Biochemist: The site on this target, a YcnI-like domain-containing protein from Actinomycetota, poses a mixed chemical problem. Its strands display basic side chains, a nearby loop carries two acids, and there is exposed greasy surface too. A binder has to answer both charges and still cover the greasy parts. Here are the two chains.
Target sequence: MSARRFAAVLGGLALTASLGLASASPASAHATIQLYGGKATAGGYGALWMRIPHGCEGSPTLRVVITVPASFGSAKPQMIGGWRSKVLARPDGSRLVVWNATGAPLRDDEFQDFGISVKWPSAEGVVLLPTVQTCEEGKVAWVDPDPAADHPAPRVTVAAASSTGH
Starting binder: SEEEAARRRREILRQYREFLRLLQENKGNPAAKPEVVEQGRKFLKAVRQFFKDNRDRLQQGGATEEDRELYEKFGEALDALDELLAA

Here is the predicted structure of the unmutated complex.
Amino acid sequence: MSARRFAAVLGGLALTASLGLASASPASAHATIQLYGGKATAGGYGALWMRIPHGCEGSPTLRVVITVPASFGSAKPQMIGGWRSKVLARPDGSRLVVWNATGAPLRDDEFQDFGISVKWPSAEGVVLLPTVQTCEEGKVAWVDPDPAADHPAPRVTVAAASSTGH
Amino acid sequence: SEEEAARRRREILRQYREFLRLLQENKGNPAAKPEVVEQGRKFLKAVRQFFKDNRDRLQQGGATEEDRELYEKFGEALDALDELLAA
């Protein structure tokens, strides 16, 4: 059990009042890809989970669109209760993996992972999966290739396949 | 009120049907694309205003089956617009 939990209870209440203006870490506030201990091995099969961490300046999320580059061999959306998914093929071979809310939206104070079962690209390296979330009001386009930008595109690093029969 | 919400939903769904009509009538006609997009965005704007005006009820589990139809059509219209604008 971490000693940090007990220290925060005993002494920190007055110190944490009204510090909501403290900058959140950009990584904790960004849409990111979770692998949950999995490995993105070139040409192999796996899954990724796009985490939508909040709404659009407080507005809840109704729709998530993930652009899966043509280099992926397949992309199958996770079934998620309360959402309807579809895959829209593009002329350049990329796919839009879409979830639309079918009832209650994703609240700003909640997060949701949106999973895709994939065949990883055959080439190693960093691959961007630009993601657009549409809210009841506004949108956030996680499309910037610069990881230091305000809204960087989520990304995954594809690792080389083992030559010895993985 | 529920009566006002029902009237607004019916008007909004009429705008959706007009959008579908324009999509069908102008299938494969790039010259009509701006008109079709405008009608789709008009529908989306109306739905967004409805969500805004009803936010508390919708977020607290008060969505009716008729409200859920608006969520579905909102997503379908966004799908259709993405297809149209990517062409």
How does the starting binder meet that surface?

Structural biologist: With two helices. On helix 2, R48, F51 and R55 face the target's E136, and F51 also touches target L62. On helix 3, Y71 and F74 cover target L62, E72 pairs with target R84, and D79 and D82 pair with target R63. All of this, structures and outcomes alike, is computed; no effect discussed here has been measured in an experiment.

Biochemist: Trial 1 is R48Q+A63P, one substitution on helix 2 and one in the loop before helix 3. Give a verdict: tighter, looser, or same binding?

Structural biologist: Tighter, by a large predicted margin, so both substitutions carry forward. R48 rests against target E136, while Q48 hydrogen-bonds through its side chain to the backbone of target C135. A63 has no steady target contact; P63 touches target P105. A plausible inference is that glutamine's polar side chain suits the exposed backbone there, though the pair can't be split.

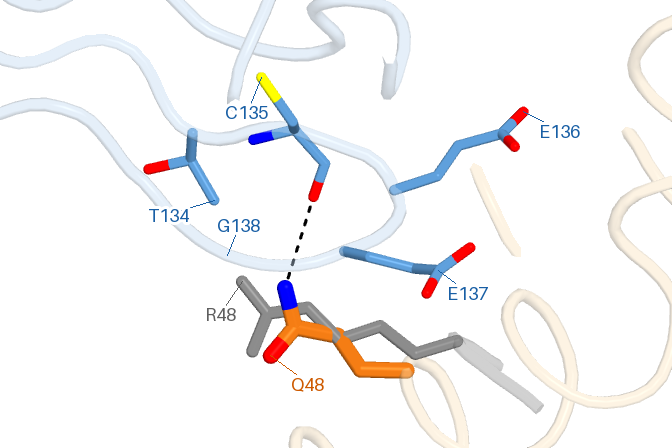
R48Q near target residues T134, C135, E136, E137 and G138, with the old side chain gray, the new one orange and the target blue. The close-ups each come from a single predicted structure, whose polar contacts are dashed; the description keeps to bonds found in a majority of the models.

Biochemist: Trial 2 puts F43A+F51L on that new running best, both on helix 2. How would the pair change the interaction with the target?

Structural biologist: It would weaken it, with a large predicted loss, so neither is kept. F51 touches target L62 and E136; L51 keeps only L62, and the whole pose shifts. F43 has no steady target contact before or after the change, so any effect of F43A probably comes through the binder's own structure. Which substitution does the damage is unresolved.

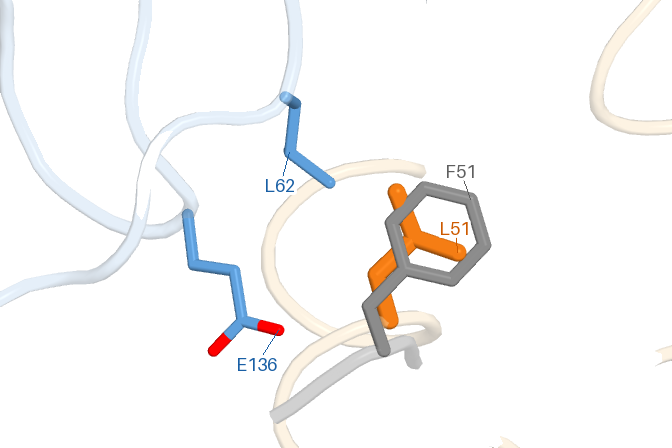
F51L near target L62 and E136, with the old binder laid onto the new pose.

Biochemist: Trial 3 pairs F51L with E76D, which is on helix 3. Gain, loss, or neutral with respect to binding?

Structural biologist: Loss, and a large one by prediction; the running best stays. This time L51 keeps target E136 but not L62. E76 only grazes target R84, whereas D76 forms a salt bridge with it. Meanwhile Y71 loses its contact and hydrogen bond with target E136. A new salt bridge alongside so poor a result means the contacts don't fully explain it.

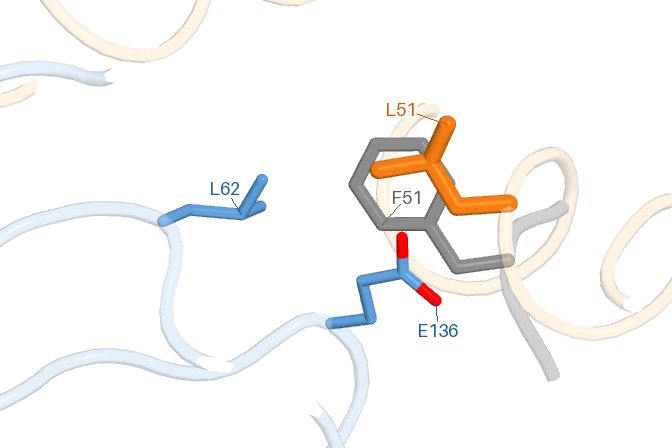
F51L near target L62 and E136.

Biochemist: Trial 4 is E76F+A86K, both on helix 3. Claim: this variant and the running best bind the target about equally. True or false?

Structural biologist: False; the variant is predicted to bind much worse, and the running best is unchanged. The model finds no reliable placement for it, so its new contacts can't be read. Beforehand, E76 lies lightly against target R84 and A86 against target P91. One inference is that phenylalanine gives up a useful negative charge near R84, but A86K may share the blame.

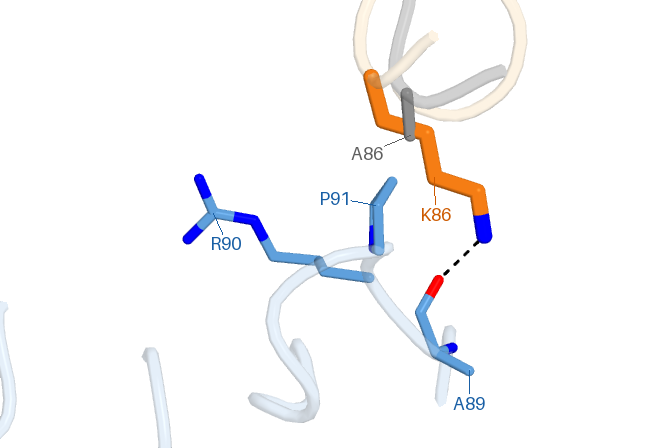
A86K near target A89, R90 and P91.

Biochemist: Trial 5 is Q48W+E83R, on helix 2 and helix 3. Rate it as positive, negative, or null for affinity.

Structural biologist: Negative, most likely, and strongly so; both are dropped. Again the variant has no dependable pose. What is at stake is Q48's hydrogen bond to the backbone of target C135, and E83's salt bridge with target K86 and contact with target L88. Arginine at 83 would put a positive charge where an acid had met a lysine, a likely source of repulsion. The trial doesn't separate that from Q48W.

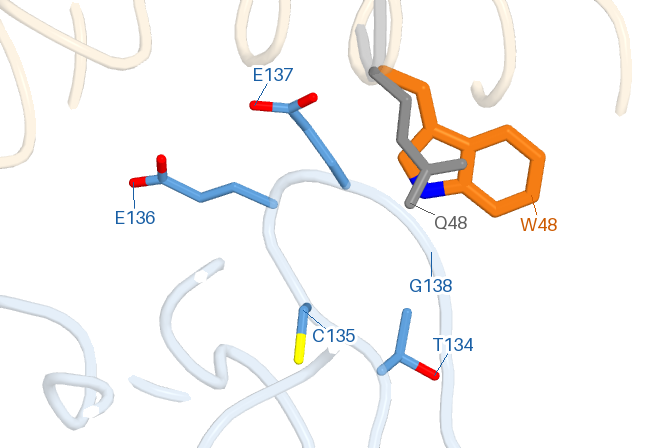
Q48W near target T134, C135, E136, E137 and G138, laid onto the earlier design's pose.

Biochemist: Trial 6 is R55H+P63E, on helix 2 and in the loop. Would it be a step backward for this binder?

Structural biologist: Yes, predicted binding worsens greatly, and the running best holds. R55 has a salt bridge with target E137; H55 instead touches target P60 and hydrogen-bonds to E136. P63 trades target P105 for G103, and E63's side chain hydrogen-bonds to the backbone of A104. Histidine is mostly uncharged at neutral pH, so it is probably a weaker partner for the acidic loop. The share due to P63E is unknown.

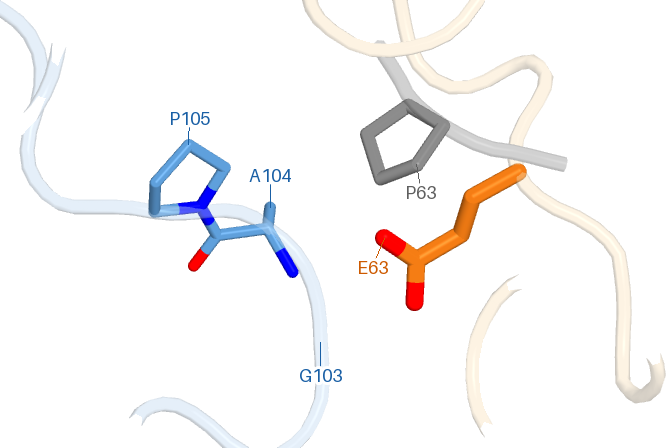
P63E near target G103, A104 and P105.

Biochemist: Trial 7 is F51T+L78V, on helices 2 and 3. Tighter, looser, or same?

Structural biologist: Looser, by a wide predicted margin; neither substitution stays. The model can't place this variant with confidence. In the running best, F51 covers target L62 and E136, and L78 lies against target R63. Threonine is smaller and more polar than phenylalanine, so it likely covers greasy L62 less well. L78V could also contribute.

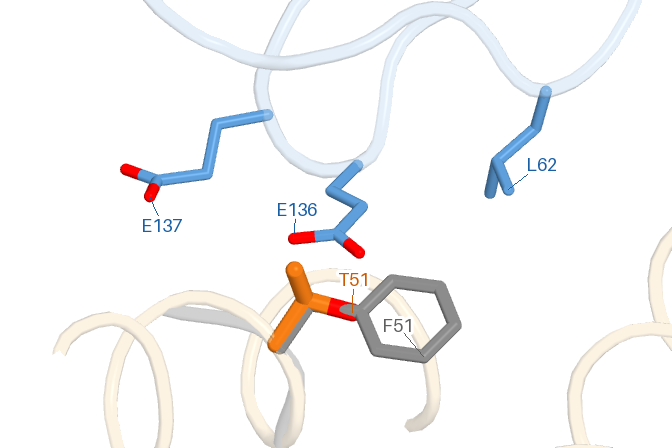
F51T near target L62, E136 and E137, laid onto the earlier design's pose.

Biochemist: Trial 8 is K52N+Y71T, again on helices 2 and 3. How would it change the interaction?

Structural biologist: It would weaken it considerably, the model predicts, so the running best remains. Y71 spans target L62, P105 and E136, with a hydrogen bond to E136. T71 reaches only L62 and A101. K52's contact with target E137 dwindles to a graze from N52. The likeliest inference is that threonine, without an aromatic ring, can't cover the same surface, but K52N also removes a positive charge beside an acid.

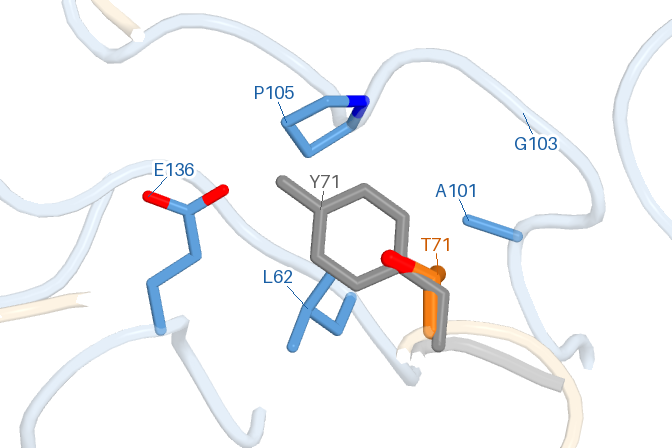
Y71T near target L62, A101, G103, P105 and E136.

Biochemist: Trial 9 is F51L+L78S. Gain, loss, or neutral?

Structural biologist: Gain, a plain one by prediction, and both substitutions join the running best. L51 here keeps both of F51's contacts, target L62 and E136, so F51L is not harmful in every setting. S78 still touches target R63. K52 now forms a salt bridge with target E137, and R55 moves its own from E137 to E136. Small, polar serine may suit charged R63 better than leucine does, although the pair is untangled by no single change.

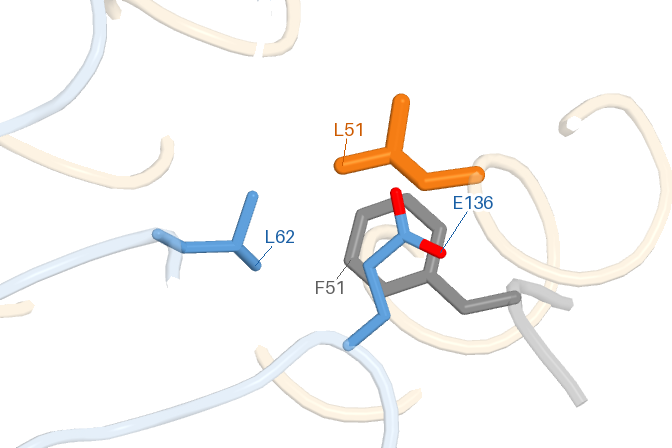
F51L near target L62 and E136.

Biochemist: Trial 10 is F74L+G75Q, neighbors on helix 3. Claim: the variant and the running best bind about equally. True or false?

Structural biologist: False; the variant is predicted to bind worse, plainly though not drastically, and is set aside. F74 touches target L62 and T134; L74 keeps only L62. Q75 gains a good deal: side-chain hydrogen bonds to the backbones of target L62 and A101, and contact with N100. Yet L51 loses target L62. Perhaps the bulk added in place of glycine costs contact elsewhere, but that is only an inference.

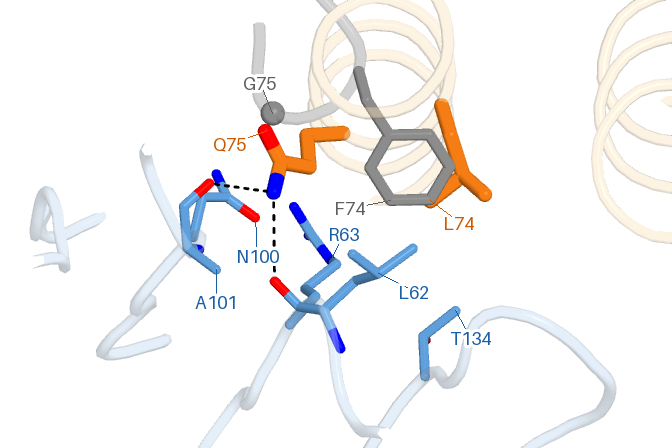
G75Q and F74L near target L62, R63, N100, A101 and T134.

Biochemist: Trial 11 is L51M+D79W, on helices 2 and 3. Positive, negative, or null for affinity?

Structural biologist: Negative, most likely, by a plain margin; the running best stands. M51 keeps the contacts of L51 with target L62 and E136. D79 has a salt bridge with target R63 and a hydrogen bond to N100. W79 gives those up to lie across target K86, V87, L88 and V98. More greasy contact probably doesn't repay the lost negative charge facing R63.

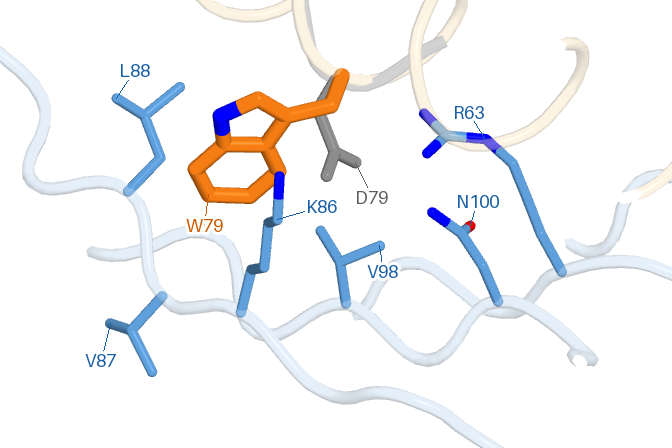
D79W near target R63, K86, V87, L88, V98 and N100.

Biochemist: Trial 12 is Q48I+E83R, on helices 2 and 3. A step backward?

Structural biologist: Yes, a large one in the predictions, so neither is adopted. I48 still touches target E136 but loses Q48's hydrogen bond to the backbone of C135, which its hydrocarbon side chain can't replace. That is a reasonable inference for part of the loss. R83 also keeps only a trace of E83's contact with target L88, and the two effects can't be separated.

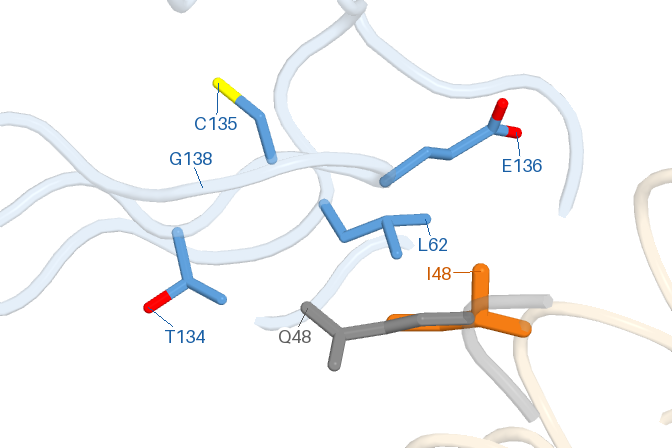
Q48I near target L62, T134, C135, E136 and G138.

Biochemist: Trial 13 is L51M+R55I, both on helix 2. What is the verdict on binding?

Structural biologist: Looser, and by a lot, according to the model; the running best keeps L51 and R55. M51 again touches target L62 and E136 as leucine does. R55's salt bridge with target E136 vanishes, and I55 merely brushes E137. An uncharged side chain can't answer the acidic loop as arginine does, which makes R55I the likelier culprit, though not a proven one.

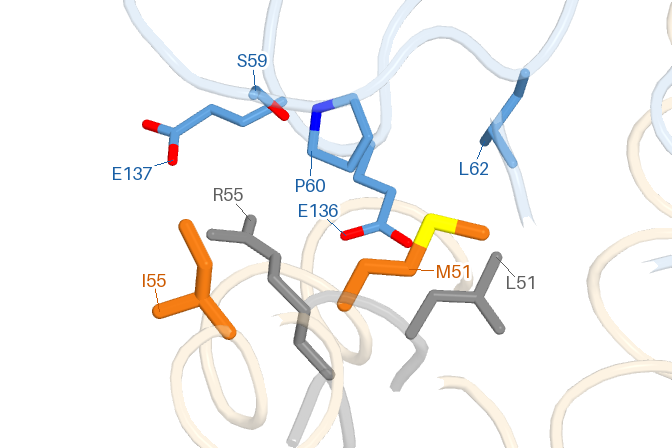
L51M and R55I near target S59, P60, L62, E136 and E137.

Biochemist: Trial 14 is E76D+E83V, both on helix 3. How would it change the interaction?

Structural biologist: It would strengthen it, a plain predicted gain, and both substitutions are carried forward. E76 has no steady contact in this running best, while D76 forms a salt bridge with target R84. V83 keeps E83's contact with target L88, and D79 adds a salt bridge with target K86. Valine's greasy side chain likely suits L88 better than a charged one, but the credit belongs to the pair.

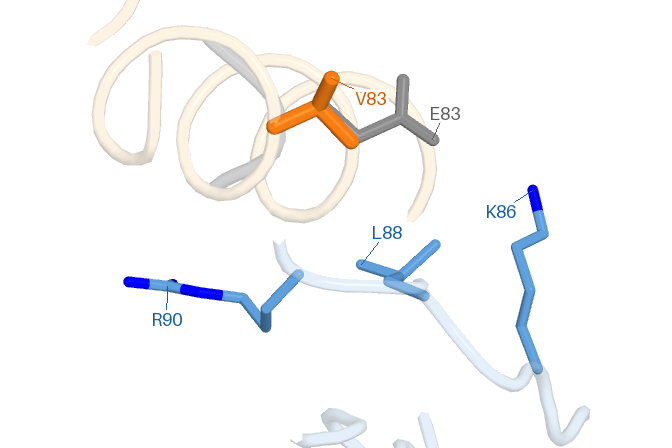
E83V near target K86, L88 and R90.

Biochemist: Trial 15 is L51I+R68Q, on helix 2 and helix 3. Gain, loss, or neutral?

Structural biologist: Loss, with a large predicted drop, so the running best is unaltered. I51 touches target E136 but no longer L62. R68 only skims target T102 and G103, and Q68 skims T102 alone. Isoleucine is as greasy as leucine but differently shaped, so fit against L62 may be what suffers. R68Q isn't ruled out.

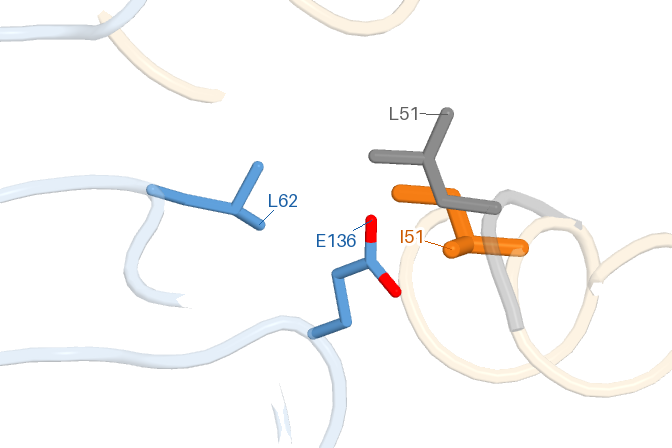
L51I near target L62 and E136.

Biochemist: Trial 16 is E72P+D76E on helix 3. About equal to the running best, true or false?

Structural biologist: False; the variant is predicted to bind worse, by a plain margin, and is not kept. E72 and D76 both form salt bridges with target R84. P72 only grazes target T102, and E76 pairs with K86 instead. R84 is thus left without either acidic partner, a probable reason for the loss.

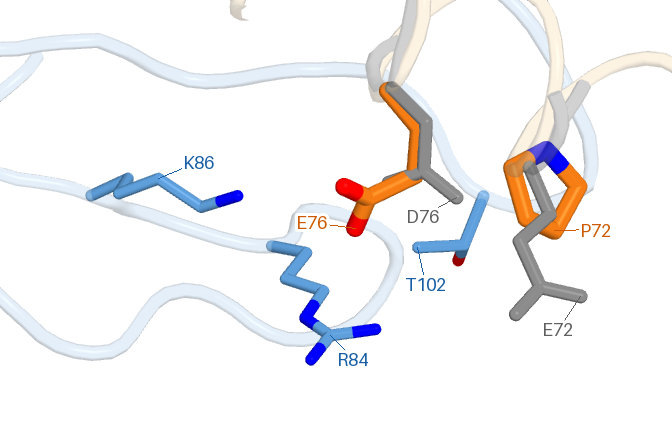
D76E and E72P near target R84, K86 and T102.

Biochemist: Trial 17 is D79E+D82F, also on helix 3. Positive, negative, or null?

Structural biologist: Negative, most likely, and heavily; D79 and D82 remain. E79 keeps its salt bridge with target K86 but loses the one with R63 and the hydrogen bond to N100. F82 keeps D82's contact with target L96 but not its salt bridge with R63. With both acids gone from R63, its positive charge probably goes unanswered.

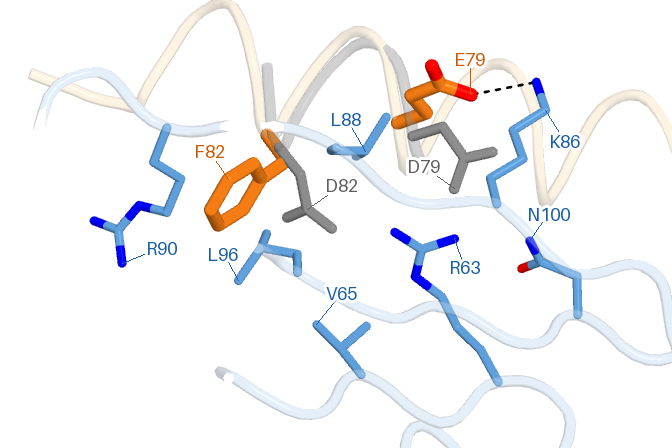
D79E and D82F near target R63, V65, K86, L88, R90, L96 and N100.

Biochemist: Trial 18 is P63R+S78R, in the loop and on helix 3. Would this be a step backward?

Structural biologist: Yes, predicted binding falls sharply, the pose changes, and neither is kept. P63 touches target G103, but the arginine replacing it has no steady contact. R78 lies close to the target's own R63 and K86, so repulsion between like charges is a likely cause. P63R may add to it.

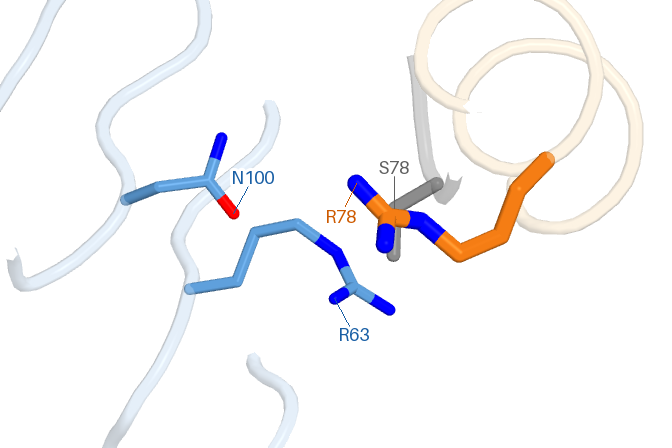
S78R near target R63 and N100.

Biochemist: So which design finishes on top?

Structural biologist: The one from trial 14. It carries R48Q, F51L, A63P, E76D, L78S and E83V, and is predicted to bind far better than the start.
Final binder: SEEEAARRRREILRQYREFLRLLQENKGNPAAKPEVVEQGRKFLKAVQQFLKDNRDRLQQGGPTEEDRELYEKFGDASDALDVLLAA

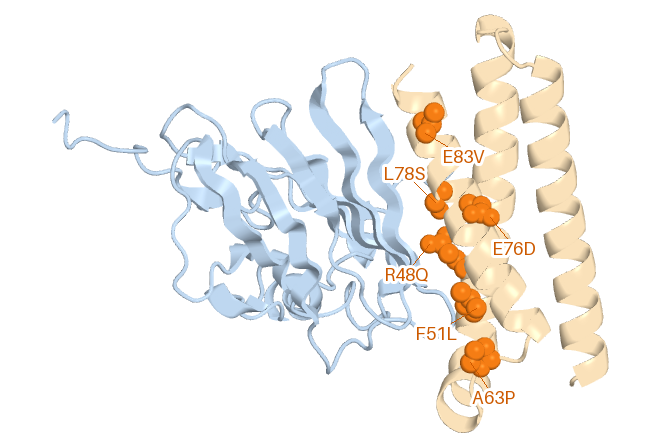
The whole final complex, target pale blue and binder pale orange, with side chains that differ from the start as orange spheres.

Biochemist: What, then, does this target want from a binder?

Structural biologist: The predictions favor acids on helix 3 facing the basic strands: E72 and D76 for target R84, D79 and D82 for R63, with D79 also reaching K86. Aspartate at 76 is favored only in some company, since E76D also sits in a losing pair. On helix 2 they favor positive charge, K52 and R55, toward target E136 and E137, and a polar Q48 that can reach the backbone of C135.

For the greasy surface, they favor leucine at 51 against target L62, with Y71 and F74 as aromatic cover. Phenylalanine at 51 serves the earlier designs, methionine keeps the contacts but appears only in losing pairs, and threonine and isoleucine also fare badly. Position 83 seems to want a greasy side chain beside target L88, 78 a small polar one beside R63, and 63 a proline.

What to avoid is mainly positive charge at 78 or 83, near the target's own basic residues, and the loss of the acids that answer them. Every trial changes two positions at once, so these remain computed tendencies, not settled rules.